Editing an antibody Fv against a methylphosphotriester-DNA methyltransferase

The starting design is an antibody Fv set against a Eubacteriales methylphosphotriester-DNA--protein-cysteine S-methyltransferase, possibly just one domain of it. All structures and binding outcomes here are computed, and none has been tested experimentally.

Target: MKMNEQEKMLAIQNRDTSYDGKFIYGVKTTKIICRPGCPAKVPLEKNIMFFDTIEEAIEKGYRPCKRCKPKFVHQSQEEK

Starting design: VH: EVQLVESGGGLIQPGGSLRLSCAASGLPLRLMVMHWVRQAPGKGLEWVSVLLQLGPTHYADSVKGRFTISRNNSKNTLYLQMNSLRAEDTAIYYCARQFLGAFDSWGQGTLVTVSS VL: DIQMTQSPSSVSASVGDRVTITCRASQGIYDDLAWYQQKPGKAPQLLIYAADTLQSGVPPRFSGSGSGTDFTLTITSLQPEDFASYYCQQYTGKYPFTFGGGTKVEIK

Co-folded model of the target and the binder:
């Protein structure tokens, strides 16, 4: 199941930890990937980028945020 | 432009129950992180509870087990069910929306008085 | 839980005065700090978030500073509408999102 980008954007802007593990996002200016509930300052909307996988983000030069240590649920849907 | 309006406050005896409502407009509630905050007469602000978009909740220790935060997305309304009320629960209760970390929208509050 | 110690508890001031309010966190909260203004009989209103970022519509005489554990709200030229109570709040990471005890700014 895929969330639309409006839902993802609001989860980031709300710093909603219930989305942690559901998706990750990248910050274009720092090249850092974060979880939605990341306790760091919420980036400007224009600087947020979504990736389908953590591997895609790493290939594009992003690195994990040391503060929030993002973890992505395998594939784009439910897992457990 | 999110607007919030609380209702359901009133006078209740200790041990009683009351349900507060918070009607939201401007954005679907399913896309909001919502909090309850209370303020006893003449006192400061006290965080009470949060409901995250996907359903998880958290509560202050002082209300845990007695209060339940919930919502009805089709009515765009947040609730606070308050059971086993005590005199120290007397307060104005505000609902508030979290955005960019802080509470950027607040309702006007509804007074709950718990007294014999 | 993170304790937020706010001082002073009250201040008497005149129009035009510079007023400084401090807020101290019991542990590091980075810049996850908000300031709220509450006028009598009204709900709180957000003034500042992320320690130093003014909310839209807030007059520039309000400013915030600090990071980590020590934070300051400054009103550079107090106006009649600024006589109110002010609260800090941390929102770092985990619940509860605790408030400071408040500062009442009163007419001298």
């Amino acid at each position: 199941m895929k969330m639309n980008e409006q839902e993802k954007m609001l989860a980031i802007q709300n710093r909603d930890t219930s989305y942690d593990g559901k998706f990750i996002y990248g910050v274009k200016t720092t090249k850092i990937i974060c979880r939605p509930g990341c306790p760091a300052k919420v980036p400007l909307e224009k600087n947020i980028m979504f990736f389908d996988t953590i591997e895609e983000a790493i290939e594009k030069g992003y690195r994990p945020c040391k503060r929030c240590k993002p973890k992505f649920v395998h594939q784009s849907q439910e897992e457990k | 432009e999110v607007q919030l309006v609380e209702s359901g406050g009133g006078l209740i005896q200790p041990g009683g129950s009351l349900r507060l409502s918070c009607a939201a407009s401007g954005l679907p509630l399913r896309l909001m992180v919502m909090h309850w905050v209370r303020q006893a007469p003449g006192k400061g602000l006290e965080w009470v509870s949060v409901l995250l978009q996907l359903g998880p909740t958290h509560y202050a220790d002082s209300v845990k087990g007695r209060f339940t935060i919930s919502r009805n997305n089709s009515k765009n309304t947040l609730y606070l069910q308050m059971n086993s009320l005590r005199a120290e629960d007397t307060a104005i209760y505000y609902c508030a929306r979290q955005f960019l970390g802080a509470f950027d929208s607040w309702g006007q509050g509804t007074l709950v008085t718990v007294s014999s | 839980d993170i304790q937020m110690t706010q001082s002073p508890s009250s201040v008497s001031a005149s129009v035009g005065d510079r007023v400084t309010i401090t807020c101290r966190a019991s542990q590091g909260i980075y810049d996850d700090l908000a300031w709220y203004q509450q006028k009598p009989g009204k709900a709180p209103q957000l003034l500042i978030y992320a320690a130093d970022t003014l909310q839209s519509g807030v007059p520039p005489r309000f400013s915030g500073s600090g990071s980590g554990t020590d934070f300051t709200l400054t009103i550079t030229s107090l106006q009649p509408e600024d006589f109110a109570s002010y609260y800090c709040q941390q929102y770092t990471g985990k619940y509860p999102f605790t408030f400071g005890g408040g500062t009442k700014v009163e007419i001298k």

Numbering runs sequentially along each chain, with HC and LC marking the antibody's heavy and light chains. The HC loops cover target residues E7 to K22. CDR-H1 meets E7, L10, N14 and D16, CDR-H2 lies over D16, S18 and Y19, and CDR-H3 grips Q13 and N14 while reaching V42. Alongside them, the LC faces target R15 and R67.

The first step is HC V33H, at a CDR-H1 valine resting against target N14 and D16. It is predicted to bind far worse, and no reliable bound model emerges. The ring is probably too bulky for this spot, so the valine stays.

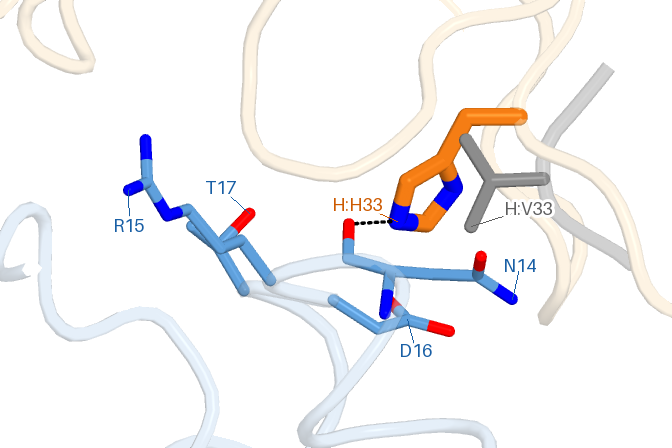
HC V33H near target N14, R15 and D16, with the old side chain gray, the new one orange and target residues blue, as in every close-up. Here and below, any dashes link polar atoms that lie close in one sampled model; the text follows the consensus of the predictions, so the two can differ.

LC T53E changes a CDR-L2 threonine that only grazes target K41. The edit is predicted to be harmless, but no better. Glutamate forms a salt bridge with K41, perhaps too exposed to water to add much, and it is not kept.

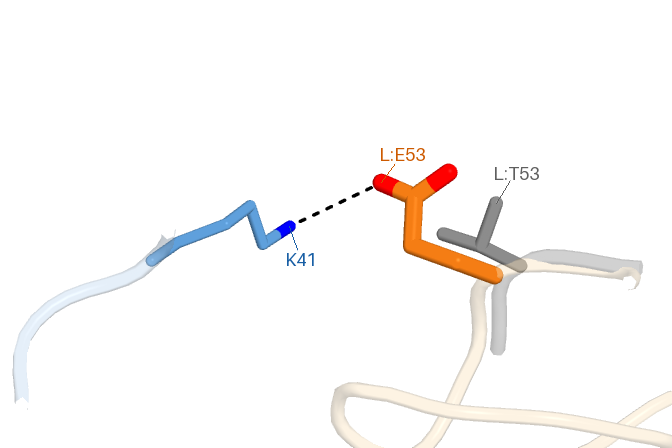
LC T53E beside target K41.

HC R97Y+F99S alters CDR-H3, where R97 brushes target L10 and N14 and F99 leans on Q13. This is expected to be a much weaker binder. With no dependable placement to inspect, the loss could come from either edit, and both are dropped.

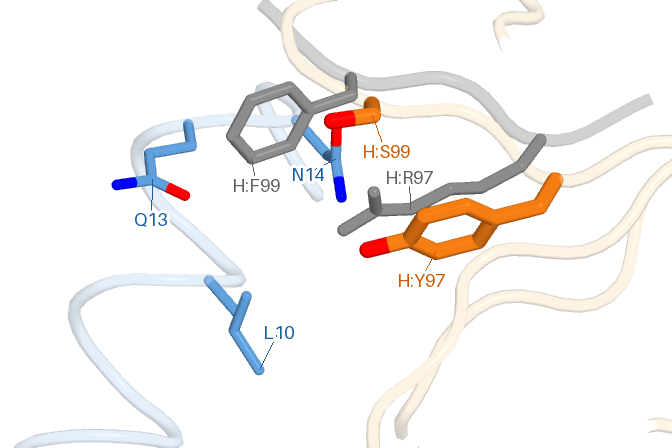
HC R97Y+F99S with target L10, Q13 and N14.

Next comes HC Q53R + LC Y30S. The CDR-H2 glutamine hydrogen-bonds to target N14 and Y19 and, through its backbone, to D16, while the CDR-L1 tyrosine lies against R67. The pair is predicted to be very harmful and yields no convincing complex. Arginine may crowd its site or serine may leave R67 uncovered, and the starting design stands.

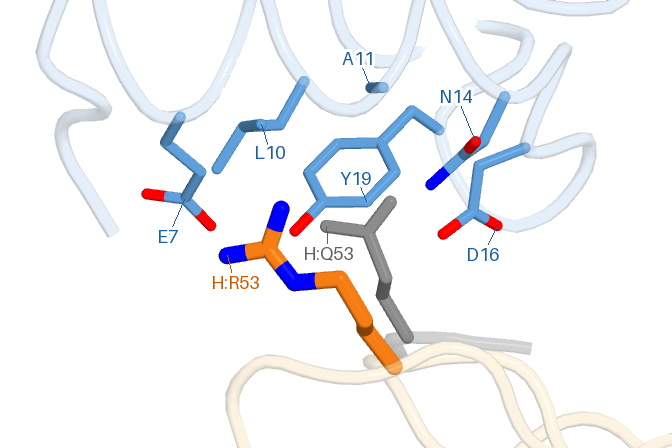
HC Q53R among target N14, D16 and Y19.

HC Q53A shortens that same hydrogen-bonding glutamine. It is predicted to bind better and becomes the working design. Alanine gives up the side-chain bonds but keeps the backbone bond to target D16 and contact with Y19. A small residue may let the loop settle more comfortably, worth more than the glutamine's polar contacts.

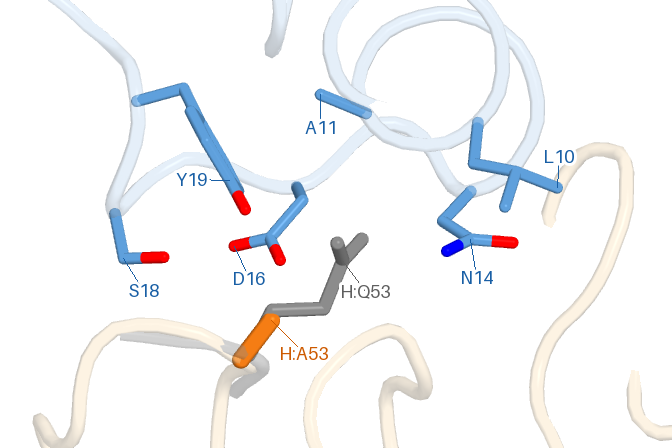
HC Q53A near target N14, D16 and Y19.

In HC L31Q + LC Y30F, the CDR-H1 leucine starts against target E7 and L10, its backbone bonded to N14, and the tyrosine against R67. The result is expected to be a weaker binder and is set aside. Glutamine loses E7, phenylalanine keeps R67, and LC A50 gains contact with K41. Poorer nonpolar cover of the helix is plausible, though neither edit is isolated.

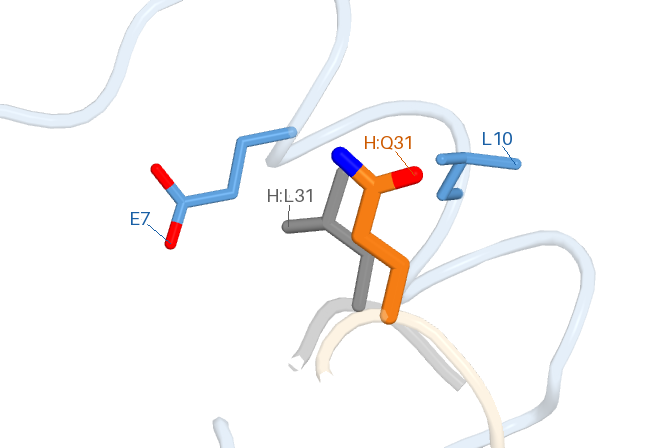
HC L31Q facing target E7 and L10.

HC F99L replaces the ring that leans on target Q13. The prediction is that it binds worse. Leucine still touches Q13, so the contacts offer little explanation, though a flat ring may fit the helix surface better. Phenylalanine remains.

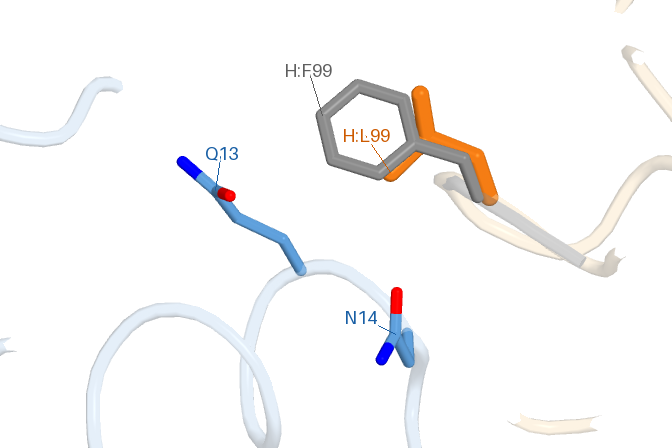
HC F99L beside target Q13 and N14.

HC V33I adds a methyl group to the valine over target N14 and D16. This is predicted to be harmful and is discarded. Isoleucine keeps both neighbours, but the interface shifts. HC F99 gains L10, HC L100 trades V42 for a backbone bond to N14, and the HC L31 bond to N14 and the LC D32 salt bridge to R67 disappear. As with histidine, there seems to be no spare room.

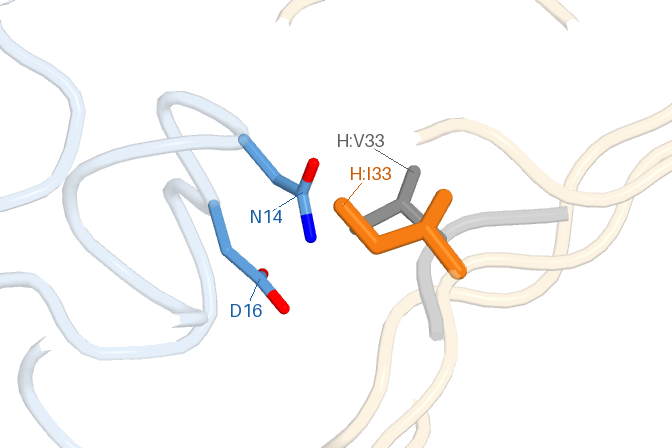
HC V33I against target N14 and D16.

HC L100F edits a CDR-H3 leucine that touches target Q13 and V42 and bonds backbone to backbone with Q13. Predicted binding is essentially unchanged. Phenylalanine preserves all of this, suggesting some freedom in side-chain shape, and the working design keeps leucine.

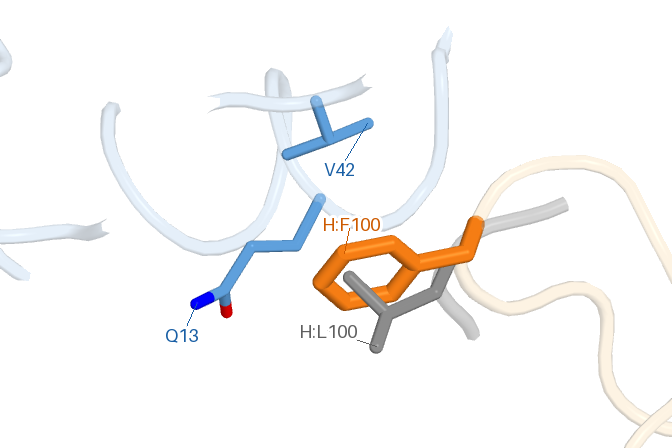
HC L100F with target Q13 and V42.

HC L54T concerns a CDR-H2 leucine spanning target S18, Y19 and K22, its backbone bonded to S18. The variant is predicted to bind worse and goes no further. Threonine adds hydrogen bonds to S18 but no longer reaches K22, and those bonds apparently cannot replace leucine's nonpolar surface.

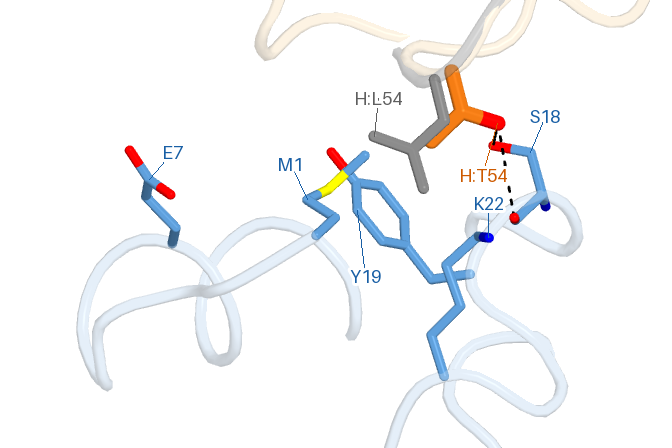
HC L54T near target S18, Y19 and K22.

LC T92A trims a CDR-L3 threonine at the fringe of target R67. It is predicted to be harmless. Alanine has no persistent target contact, so this position probably contributes little, and the edit is left out.

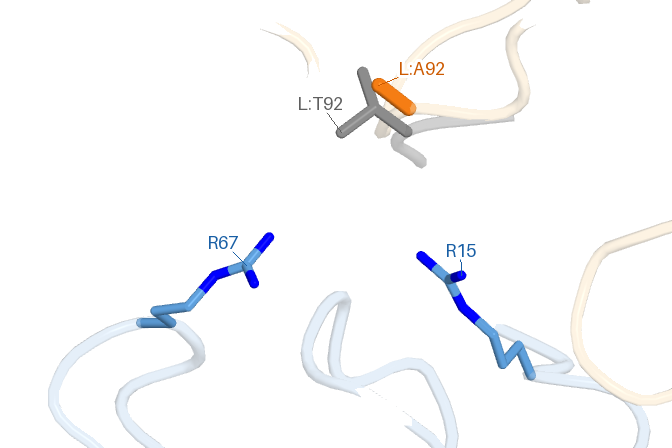
LC T92A near target R15 and R67.

HC L54G removes the side chain lying across target S18, Y19 and K22. A far weaker binder is expected, with no trustworthy bound model. Together with the threonine result, this suggests leucine's bulk matters, although glycine may also loosen the loop. Leucine stays.

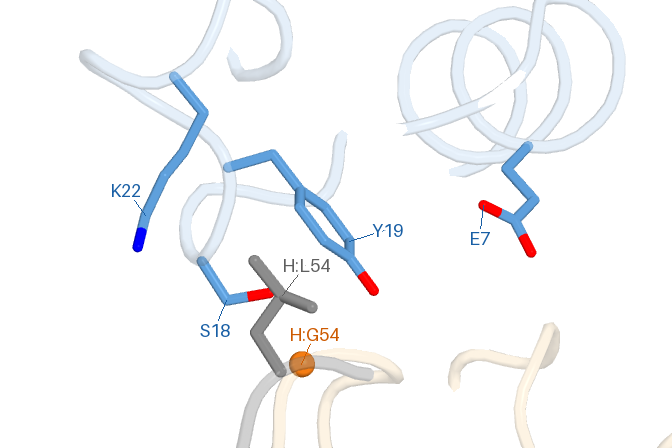
HC L54G with target S18, Y19 and K22.

HC L52H+L100H changes two leucines, the first in CDR-H2 against target S18, the second against Q13 and V42. The pair is predicted to be helpful, and both join the working design. HC H52 keeps S18 and adds a hydrogen bond to D16. HC H100 retains V42 and the backbone bond to Q13, though it no longer rests on that residue. HC R97 gains a bond to N14 as HC V33 loses touch with it. A polar partner for D16 is an attractive explanation, but the credit belongs to the pair.

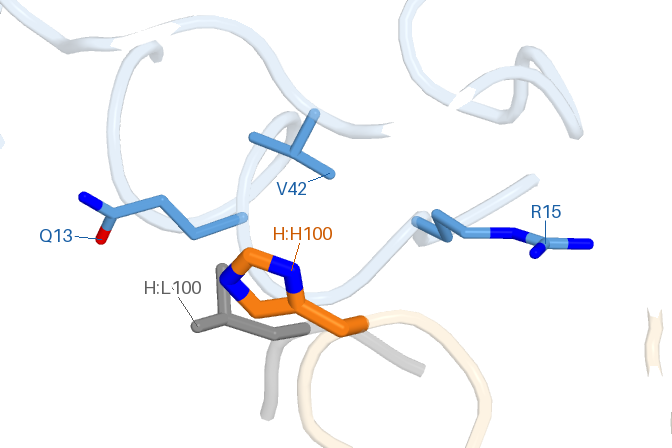
HC L100H among target Q13, R15 and V42.

HC G101H puts a side chain on a CDR-H3 glycine that skims target N14 and R15. It is predicted to bind worse and is not adopted. Histidine contacts R15 and P39 and bonds to the C38 backbone, but LC D32 and LC Y91 both lose R15. Glycine probably leaves the room the LC needs to hold that arginine.

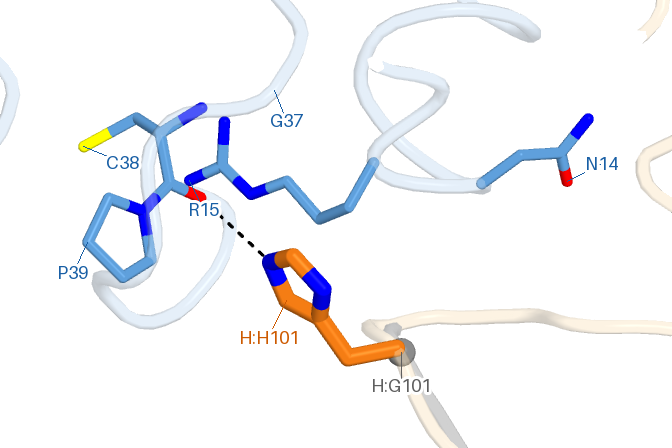
HC G101H near target R15, C38 and P39.

With HC H58Y+F99T, the CDR-H2 histidine initially touches target E79 and bonds to its backbone, while F99 leans on Q13. The combination is predicted to be harmful, so neither edit stays. Tyrosine finds no lasting contact, and threonine only brushes Q13 and N14. Either loss could matter, and the second echoes HC F99L.

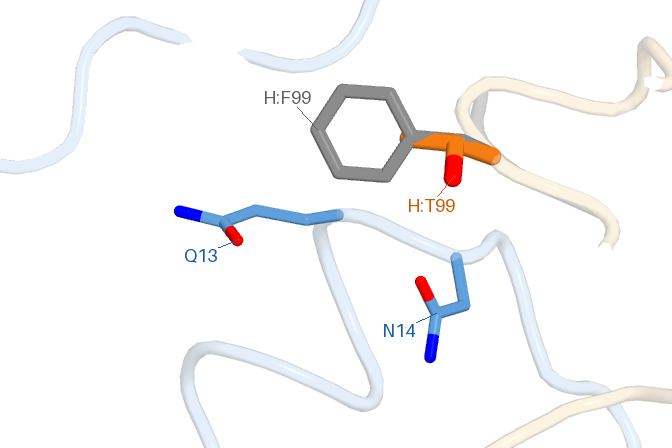
HC F99T beside target Q13 and N14.

LC D32N neutralises a CDR-L1 aspartate that forms salt bridges with target R15 and R67. This is expected to be a stronger binder, and it is carried forward. Asparagine hydrogen-bonds to R15 and the P39 backbone, and LC A50 comes against K41. Unlike a carboxylate, the amide can donate to a backbone carbonyl, and it may be cheaper to bury.

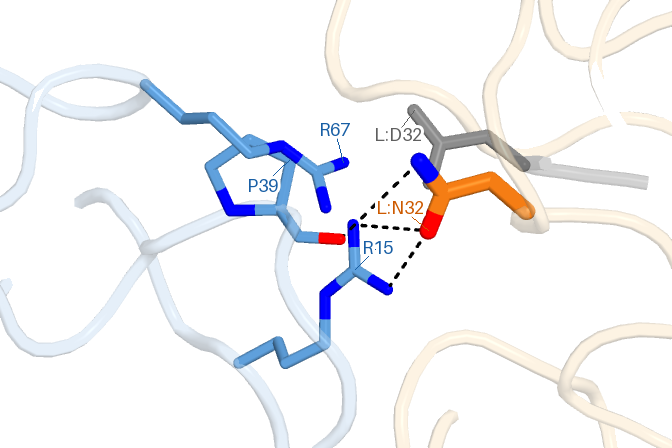
LC D32N with target R15, P39 and R67.

LC Y30H+T53E edits the tyrosine on target R67 and the threonine, which now hydrogen-bonds to K41. It is predicted to bind about as well, and the working design is unchanged. Histidine keeps R67, LC E53 and LC D52 form salt bridges with K41, and LC D31 touches it too, but LC N32 loses its bond to P39. Gains and losses may cancel.

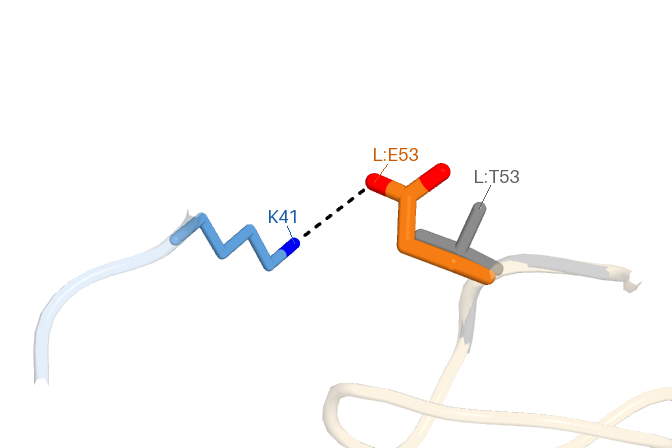
LC T53E next to target K41.

LC Y30H alone swaps the ring lying against target R67. It is predicted to be harmless, with no clear gain, and is not kept. Histidine maintains the contact, so either ring seems adequate.

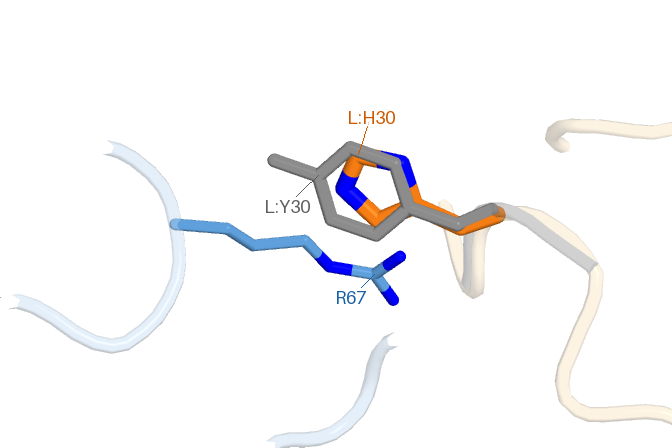
LC Y30H against target R67.

The best design overall carries HC L52H+Q53A+L100H and LC D32N. It is predicted to bind far better than the start, with a confidently modelled interface.

Final design: VH: EVQLVESGGGLIQPGGSLRLSCAASGLPLRLMVMHWVRQAPGKGLEWVSVLHALGPTHYADSVKGRFTISRNNSKNTLYLQMNSLRAEDTAIYYCARQFHGAFDSWGQGTLVTVSS VL: DIQMTQSPSSVSASVGDRVTITCRASQGIYDNLAWYQQKPGKAPQLLIYAADTLQSGVPPRFSGSGSGTDFTLTITSLQPEDFASYYCQQYTGKYPFTFGGGTKVEIK

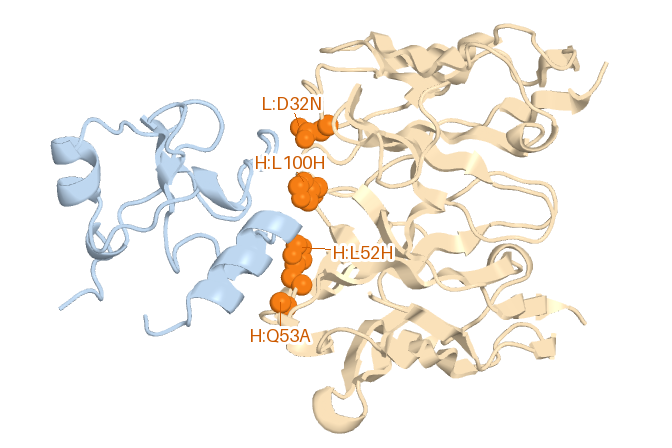
The final complex, with the target pale blue, the binder pale orange and side chains that differ from the start as orange spheres.

The predictions favor a close fit along target Q13 to Y19, with backbone hydrogen bonds from HC positions 31, 53, 54 and 100. Around these they favor a compact valine at HC 33, a small alanine at HC 53, leucine at HC 54 reaching across to K22, and phenylalanine at HC 99 over Q13. Leucine at HC 31 and the paired histidines at HC 52 and 100 also fare well, though that evidence comes from combined edits. Target R15 is best met by a neutral amide at LC 32, with LC Y91 alongside and glycine at HC 101 leaving room, while tyrosine or histidine at LC 30 can cover R67.

They argue against extra bulk at HC 33 or 101, shrinking HC 54, and giving up the ring at HC 99. Added salt bridges to target K41 bring no predicted gain, and on this surface more polar contacts often fail to make up for a poorer fit.